The target was a PAS domain-containing protein from Ferrovibrio.

Target sequence: MGMKAAPKSLVLAQRNIATLQDFLPKVQQHGVAQFIHHVLSIHPAERLPSRRDFDPLAIPGLLSGIALATVERENGQIRLRMKVVGQDLVDASPVRLSQRYLDEVLIDLPGADIILRSRLQVVETGCAYLRKGAPSMPFTYRMMALEYVHCPLSDDGETVDHILSFFSYRRVPRNESF

Starting minibinder sequence: GREIKSIEDLKEATEELKKATERFKIISAERYEEMKKNAGKTGLTDEEIIERVKKFYADTLNFLKQWPFN

Here is the predicted structure of the unmutated complex.
């Protein structure tokens, strides 16, 4: 006698909601908390949110920290292409990101593996990813901390097709003796 | 991601961008007024407020132009 499994879209939704809720007490930067709250507010109960569920003008003050990556699948291989890159990321990056594949962008950057692997984990699990701590690669300016969230998006509720991310950068304060 | 593959897709994306731009003009004006009201608390001069709103406006327009509207 077989037991009927819950729909994949429902399982993914419940896991991602729980994951995002678990992140909230761990978040250190206000903008990251605001972003997570917003994603939870638009999250469907029984499926992952789609790209179309997100209205960028609902959180206009956060847009400079937002990025959107497209998940491209071909012959069992996954590539991530940066489709939308907010100005904070443009300002932080030593190289151009927009409309480029992440694997090509990061080929010569120290610490590139974690940047790509963090997003690939979201693709594989369908669950959001939170990171906080020291920067893992050189940036165009000095900073003390980087905190970010990657969130899965899916048009069909079962296959992650985009990753919506928010990055918050804490720079060395201006009145420090640097 | 969403590519524009038909005339109907192009018309929809263009209209959504137009709507977003009109909403954004209103949001930018509200942000300016909010920053003016908070000027005593933040210590920002009128010139600094104007420059920050201009940057916010430019950054947001550039973001919206990249966004894949339906």
């Amino acid at each position: 006698m077989g037991m009927k499994a819950a729909p994949k879209s429902l399982v993914l939704a419940q896991r991602n909601i729980a994951t995002l809720q678990d992140f909230l007490p761990k978040v250190q930067q206000h903008g990251v908390a605001q972003f997570i709250h917003h994603v939870l507010s638009i999250h469907p109960a029984e499926r992952l949110p789609s790209r179309r569920d997100f209205d960028p003008l609902a959180i206009p003050g956060l847009l400079s920290g937002i990025a959107l990556a497209t998940v491209e699948r071909e012959n069992g291989q996954i590539r991530l292409r940066m489709k939308v890159v907010g100005q904070d990321l443009v300002d932080a990056s030593p190289v151009r990101l927009s409309q480029r594949y992440l694997d090509e962008v990061l080929i010569d950057l120290p610490g590139a593996d974690i940047i790509l692997r963090s997003r690939l984990q979201v693709v594989e699990t369908g669950c959001a990813y939170l990171r906080k701590g020291a920067p893992s690669m050189p940036f165009t300016y000095r900073m003390m901390a980087l905190e970010y969230v990657h969130c899965p998006l899916s048009d069909d509720g079962e296959t992650v097709d985009h990753i919506l991310s928010f990055f918050s950068y804490r720079r060395v304060p201006r009145n420090e003796s640097f | 991601g969403r590519e524009i593959k038909s005339i109907e897709d192009l018309k929809e994306a263009t209209e959504e961008l137009k709507k977003a731009t009109e909403r954004f003009k209103i949001i930018s004006a509200e942000r300016y007024e909010e920053m003016k009201k908070n000027a005593g608390k933040t210590g920002l001069t009128d010139e600094e407020i104007i420059e920050r709103v201009k940057k916010f406006y430019a950054d947001t327009l550039n973001f919206l132009k990249q966004w894949p509207f339906n």

Every structure and binding outcome described here came from computation, not from experiment.

The first design introduced F63M/P68W into the starting binder and ranked about level with it. In the binder's second helix, F63 had rested against target P56, L63, I66 and V84, and methionine kept all of these except P56. Binder P68 had made a backbone hydrogen bond to target R51 and lain against R51, L68 and K83, whereas tryptophan found no lasting partner. Binder W67 took over the interactions with target R51, and binder N70 met target K83, which may have offset the losses. Neither mutation was kept.

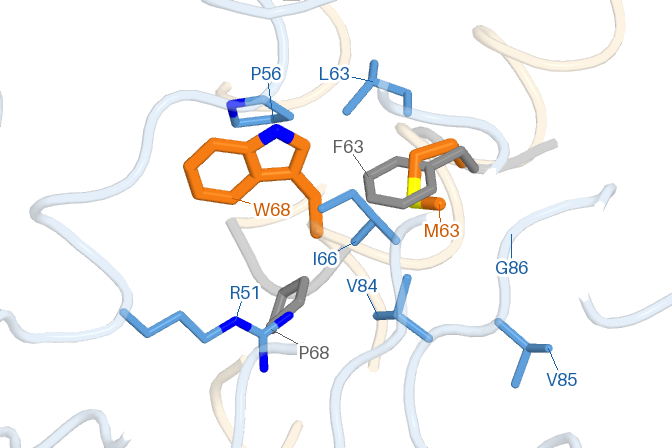
F63M/P68W, with the old side chains in gray, the new ones in orange, and target residues including R51, P56, L63, I66 and V84 in blue. Here and below, any dashes link polar atoms that lie close in one sampled model; the text follows the consensus of the predictions, so the two can differ.

With F24L, the binder was predicted to bind more tightly than the starting sequence. The phenylalanine, in the first helix, had leaned on target L57, while the smaller leucine only grazed it. A reduced contact does not itself explain a gain, though the rigid aromatic ring may have been an awkward fit here. This design became the parent sequence.

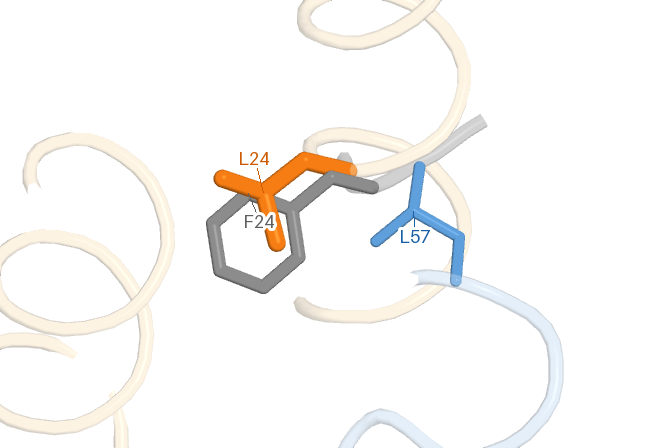
F24L beside target L57.

A20Y/E22A scored about the same as the parent sequence. Both positions lay in the first helix. Binder A20 had scarcely reached target L57, and tyrosine extended onto both P56 and L57, whose nonpolar side chains are natural partners for an aromatic ring. Binder position 22 had no stable contact with the target before or after. The added packing brought no net benefit in this pairing, and the parent sequence was unchanged.

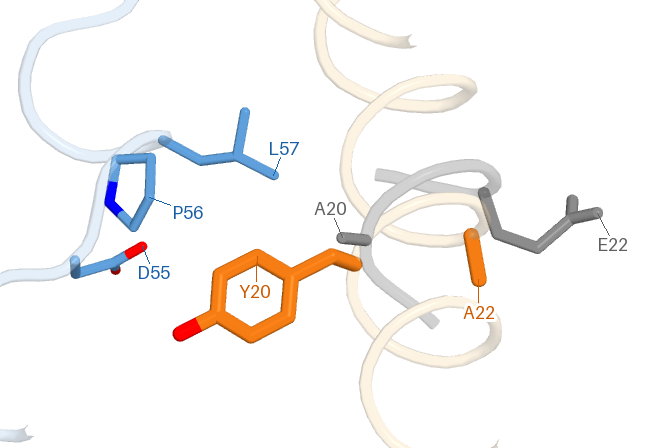
A20Y/E22A with target D55, P56 and L57.

The next design, A20Y/P68V, ranked better than the parent sequence. Binder Y20 again covered target P56 and L57. Valine gave up the proline's contacts with target R51, L68 and K83, but binder W67 now lay against R51 and made a backbone hydrogen bond to it. Binder N70 settled against target K83 and lost a backbone hydrogen bond to target R52.

The tyrosine packing and a similar rearrangement of the binder's C-terminal end had each appeared in a design with no net gain. They may have helped in combination, or the other mutations in those designs may have masked a benefit, so neither A20Y nor P68V could take the credit alone. Both were carried forward, and the parent sequence now held A20Y/F24L/P68V.

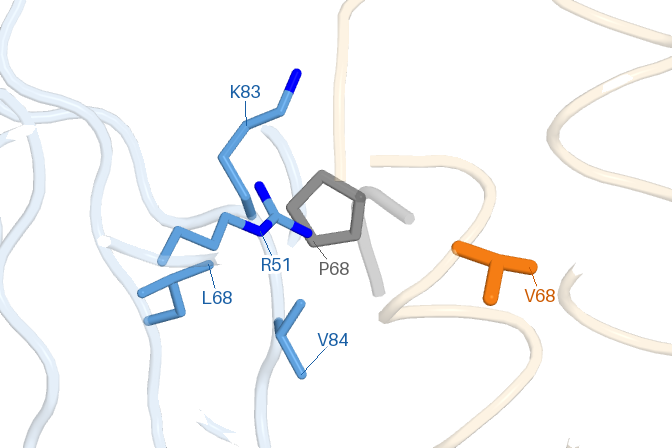
P68V among target R51, L68, K83 and V84.

Y20W was predicted to bind more weakly than the parent sequence. Tryptophan preserved the tyrosine's contacts with target P56 and L57 and also reached D55, so touching more of the target did not help. The larger ring may have fitted this surface less comfortably, although the contacts alone did not explain the drop. Tyrosine was retained.

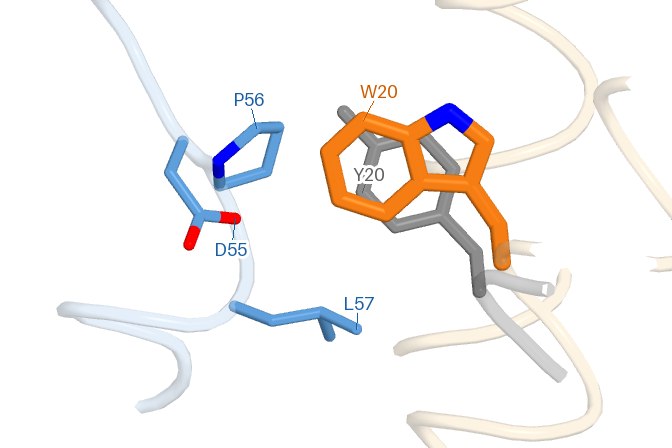
Y20W next to target D55, P56 and L57.

F63P/N70D scored below the parent sequence. Binder F63 had spanned the hydrophobic patch of target P56, L63, I66 and V84, while proline touched only L63 and G86. In the binder's terminal loop, aspartate reproduced the asparagine's backbone hydrogen bond to target R51, its packing with K83 and its hydrogen bond to Q99. New contacts from binder I27, D59 and T60 to target P60, Q87 and L63, respectively, did not compensate. Proline was the likelier cause, since it removed a broad nonpolar surface and tends to disrupt helices, but the added charge was not tested separately. Both mutations were dropped.

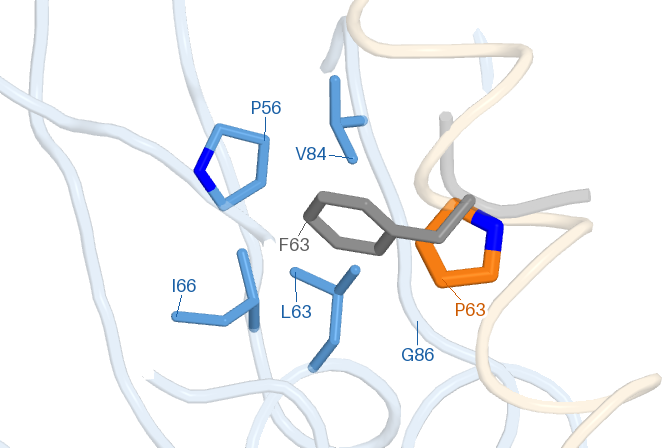
F63P with target P56, L63, I66, V84 and G86.

I27T/T60I left the ranking essentially where it was. In the first helix, binder position 27 exchanged its contact with target L57 for one with P60. In the second, binder T60 had only brushed target L57 and L63, and isoleucine sat more fully against P60 and L63. A nonpolar gain on one helix may have balanced a loss on the other. The pair was not adopted.

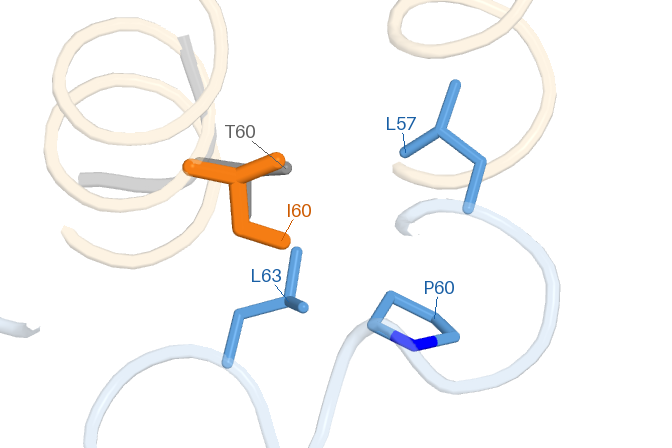
T60I near target L57, P60 and L63.

The design carrying T60K/L64Y ranked far worse than the parent sequence. Both mutations fell in the second helix. Lysine pressed against target L63, which threonine had hardly touched, and tyrosine added L63 to the leucine's contacts with target P56 and L57. Elsewhere, binder R23 lost its salt bridge to target D55, binder I27 left target L57, and binder F56 left target P60. The larger side chains plausibly wedged the surfaces apart, and lysine also brought a charge to a nonpolar patch. Their separate effects were unresolved, and neither was kept.

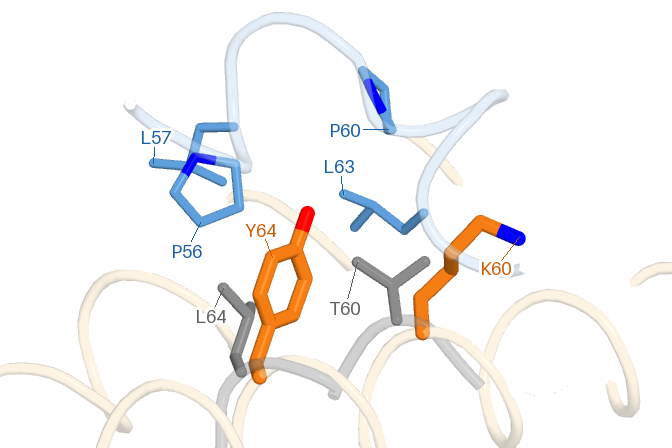
T60K/L64Y with target P56, L57, P60 and L63.

G1M made no appreciable difference to predicted binding. The glycine at the binder's N-terminus had made glancing contact with target R51, and methionine formed no persistent contact at all. Its nonpolar side chain apparently found nowhere to settle from this loop, and the parent sequence kept glycine.

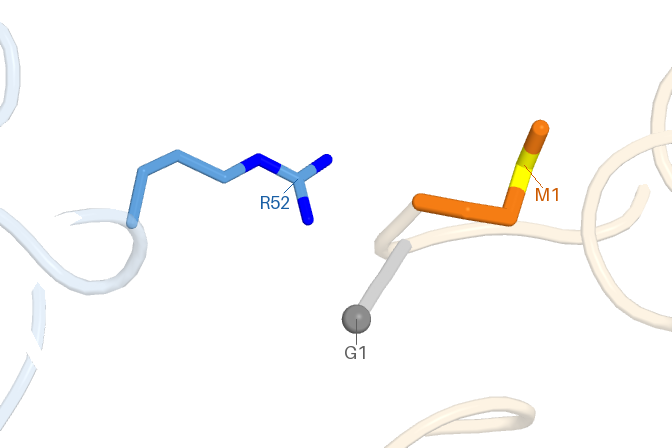
G1M near target R52, with the old binder superimposed on the new pose.

G1M/T14L scored on a par with the parent sequence. Methionine again lacked the glycine's faint contact with target R51. Binder position 14, in the first helix, did not engage the target as either threonine or leucine, so the extra hydrophobic surface had no evident partner. Both mutations were set aside.

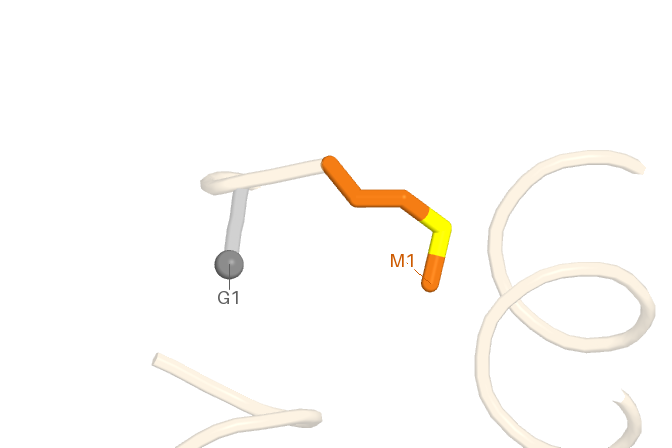
G1M with the old binder overlaid on the new pose and no target residue close enough to draw.

For T14L/K18S, the ranking was about the same as for the parent sequence. Neither of these first-helix positions held a stable contact with the target before or after mutation. That probably explained why adding a nonpolar group and removing a positive charge had so little net effect. The parent sequence stood.

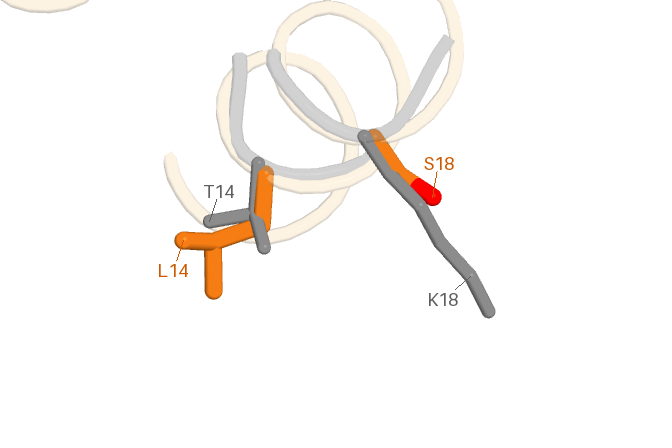
T14L/K18S, with no target residue within drawing distance.

E12A/I26P was predicted to bind about as tightly as the parent sequence. Both sites were in the first helix, and neither the old nor the new residues made lasting contact with the target. Proline usually strains a helix because it lacks a backbone hydrogen-bond donor, but no penalty showed here, which did not establish that folding would be unaffected. The mutations were not carried forward.

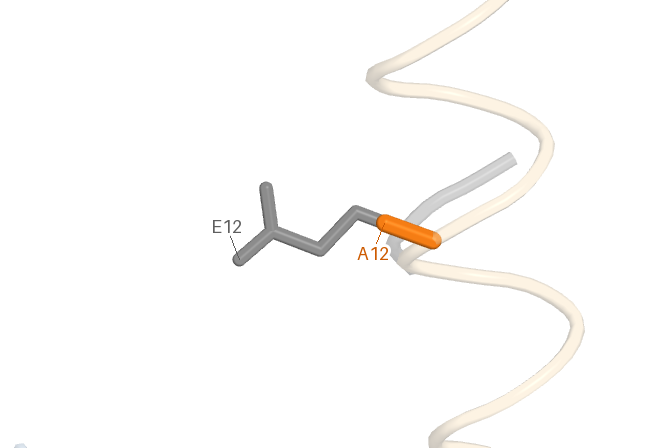
E12A, with no target residue near enough to be shown.

Y20W/R31Q ranked worse than the parent sequence. Tryptophan lay over target P56 and L57 as tyrosine had, while binder position 31, farther along the first helix, had no regular partner on the target in either form. Since Y20W alone had also scored lower, it was the probable cause. This time it did not settle against target D55, so crowding of that residue could not readily explain both results, and the ring's shape or the loss of the tyrosine hydroxyl may have mattered more. Neither mutation was retained.

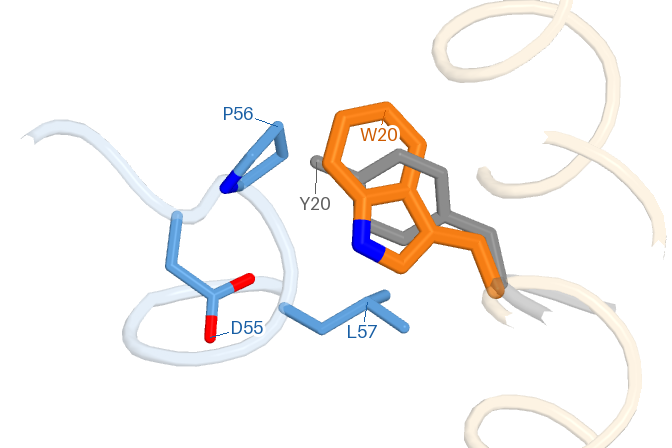
Y20W alongside target D55, P56 and L57.

W67T/N70W scored far below the parent sequence. Near the end of the second helix, binder W67 had nestled among target R51, F54, P56, L68, V84 and L164, with a backbone hydrogen bond to R51. Threonine kept only the V84 contact. The new tryptophan at binder position 70 reached target R51, L68, K83 and H162, but lacked the asparagine's hydrogen bonds to R51 and Q99. Vacating the largely hydrophobic site around binder W67 was probably the main cost, although the lost polar contacts at position 70 could have contributed. A tryptophan farther along the chain was no substitute, and the design was discarded.

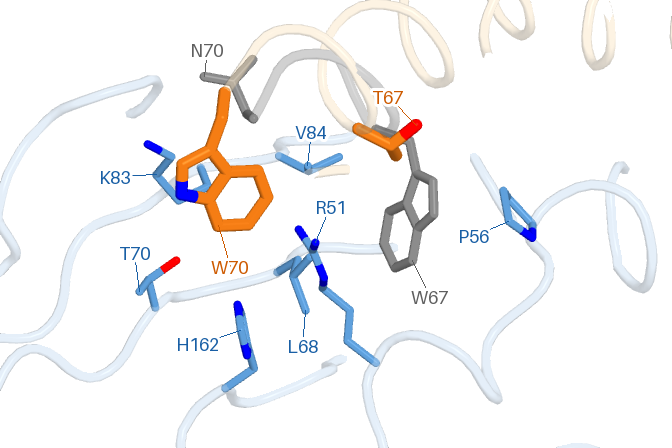
W67T/N70W with target residues including R51, P56, L68, K83, V84 and H162.

With R23W/F56E, the binder was predicted to bind more weakly than the parent sequence. In the first helix, binder R23 had paired its charge with target D55 and rested on L57. Tryptophan touched target L57 and P60 but could not form the salt bridge. In the second helix, glutamate lost the phenylalanine's packing against target P60, while binder D59 gained a contact with target Q87. Losing the charge pair, the aromatic contact or both could have accounted for the decline, and the original residues stayed.

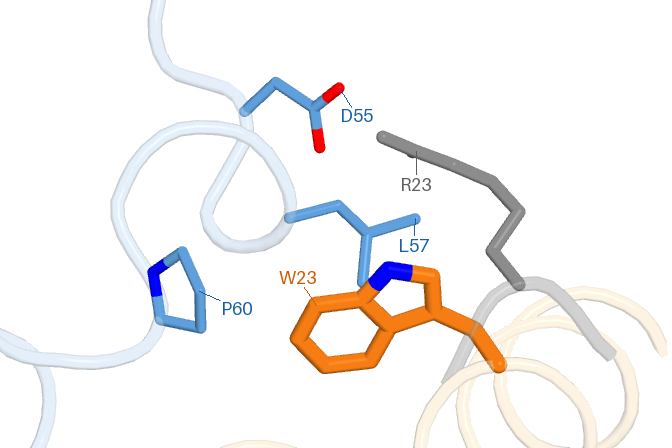
R23W beside target D55, L57 and P60.

G1A scored level with the parent sequence. In the binder's N-terminal loop, alanine lost the glycine's light touch on target R51 and found no other lasting partner. As with methionine, this suggested that the contact contributed little, and the mutation was not adopted.

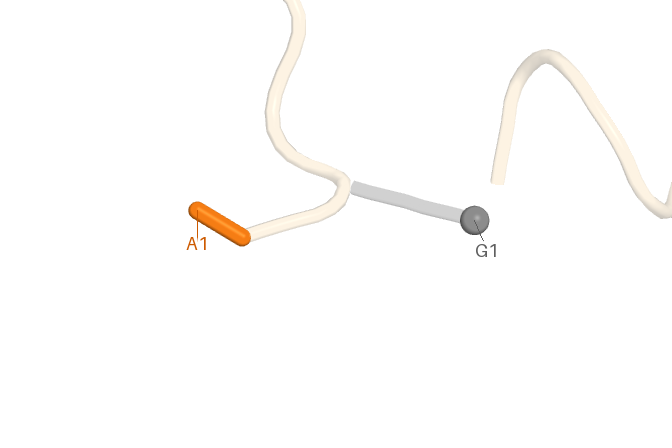
G1A, with the old binder aligned to the new pose and no target residue near enough to draw.

L24A ranked about even with the parent sequence. Alanine, like leucine, only skimmed target L57 from the first helix, and binder I27 picked up a contact with target P60. This suggested that the earlier gain from F24L came from removing the phenylalanine more than from anything specific to leucine. The parent sequence kept L24.

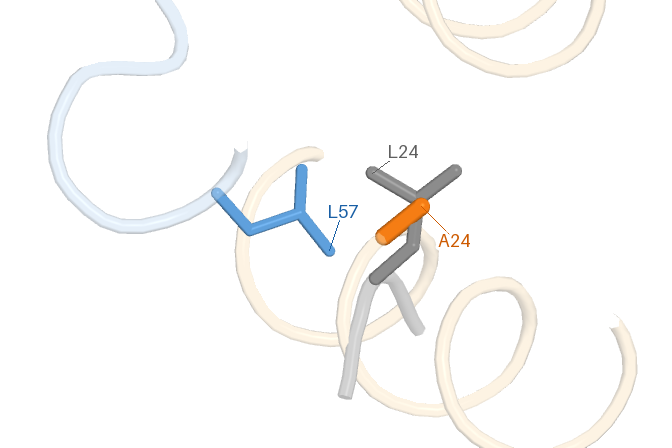
L24A with target L57.

The best design overall carried A20Y/F24L/P68V. It ranked far better than the starting binder, and its interface was predicted with confidence.

Final minibinder sequence: GREIKSIEDLKEATEELKKYTERLKIISAERYEEMKKNAGKTGLTDEEIIERVKKFYADTLNFLKQWVFN

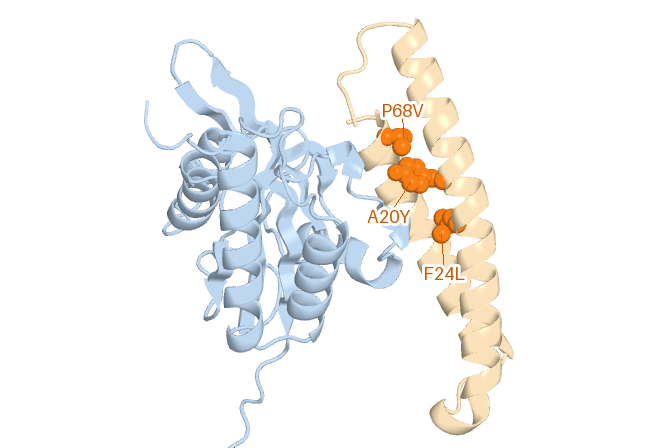
The whole final complex, with the target in pale blue, the binder in pale orange and the side chains changed by A20Y/F24L/P68V as orange spheres.

The predictions favored a binder that covered the target's hydrophobic surface with well-fitted aromatic and aliphatic side chains. Binder W67 filled the site around target F54, P56, L68, V84 and L164, and binder F63 spanned target P56, L63, I66 and V84. Binder Y20 and L64 covered target P56 and L57, with binder I27 also on L57 and binder F56 on target P60. Polar contacts complemented this packing: binder R23 paired with target D55, binder Q66 hydrogen-bonded to the backbone of target V85, and binder N70 to target R51 and Q99.

On the binder, the rankings preferred tyrosine to tryptophan at position 20 and a side chain smaller than phenylalanine at 24, while valine at 68 was tested only together with Y20. Mutations at the N-terminus or away from the interface made little difference. Designs that lost ground, each with paired mutations, argued against shrinking W67, placing proline at 63, adding charge and bulk at 60 and 64, or giving up the R23 salt bridge together with the F56 ring.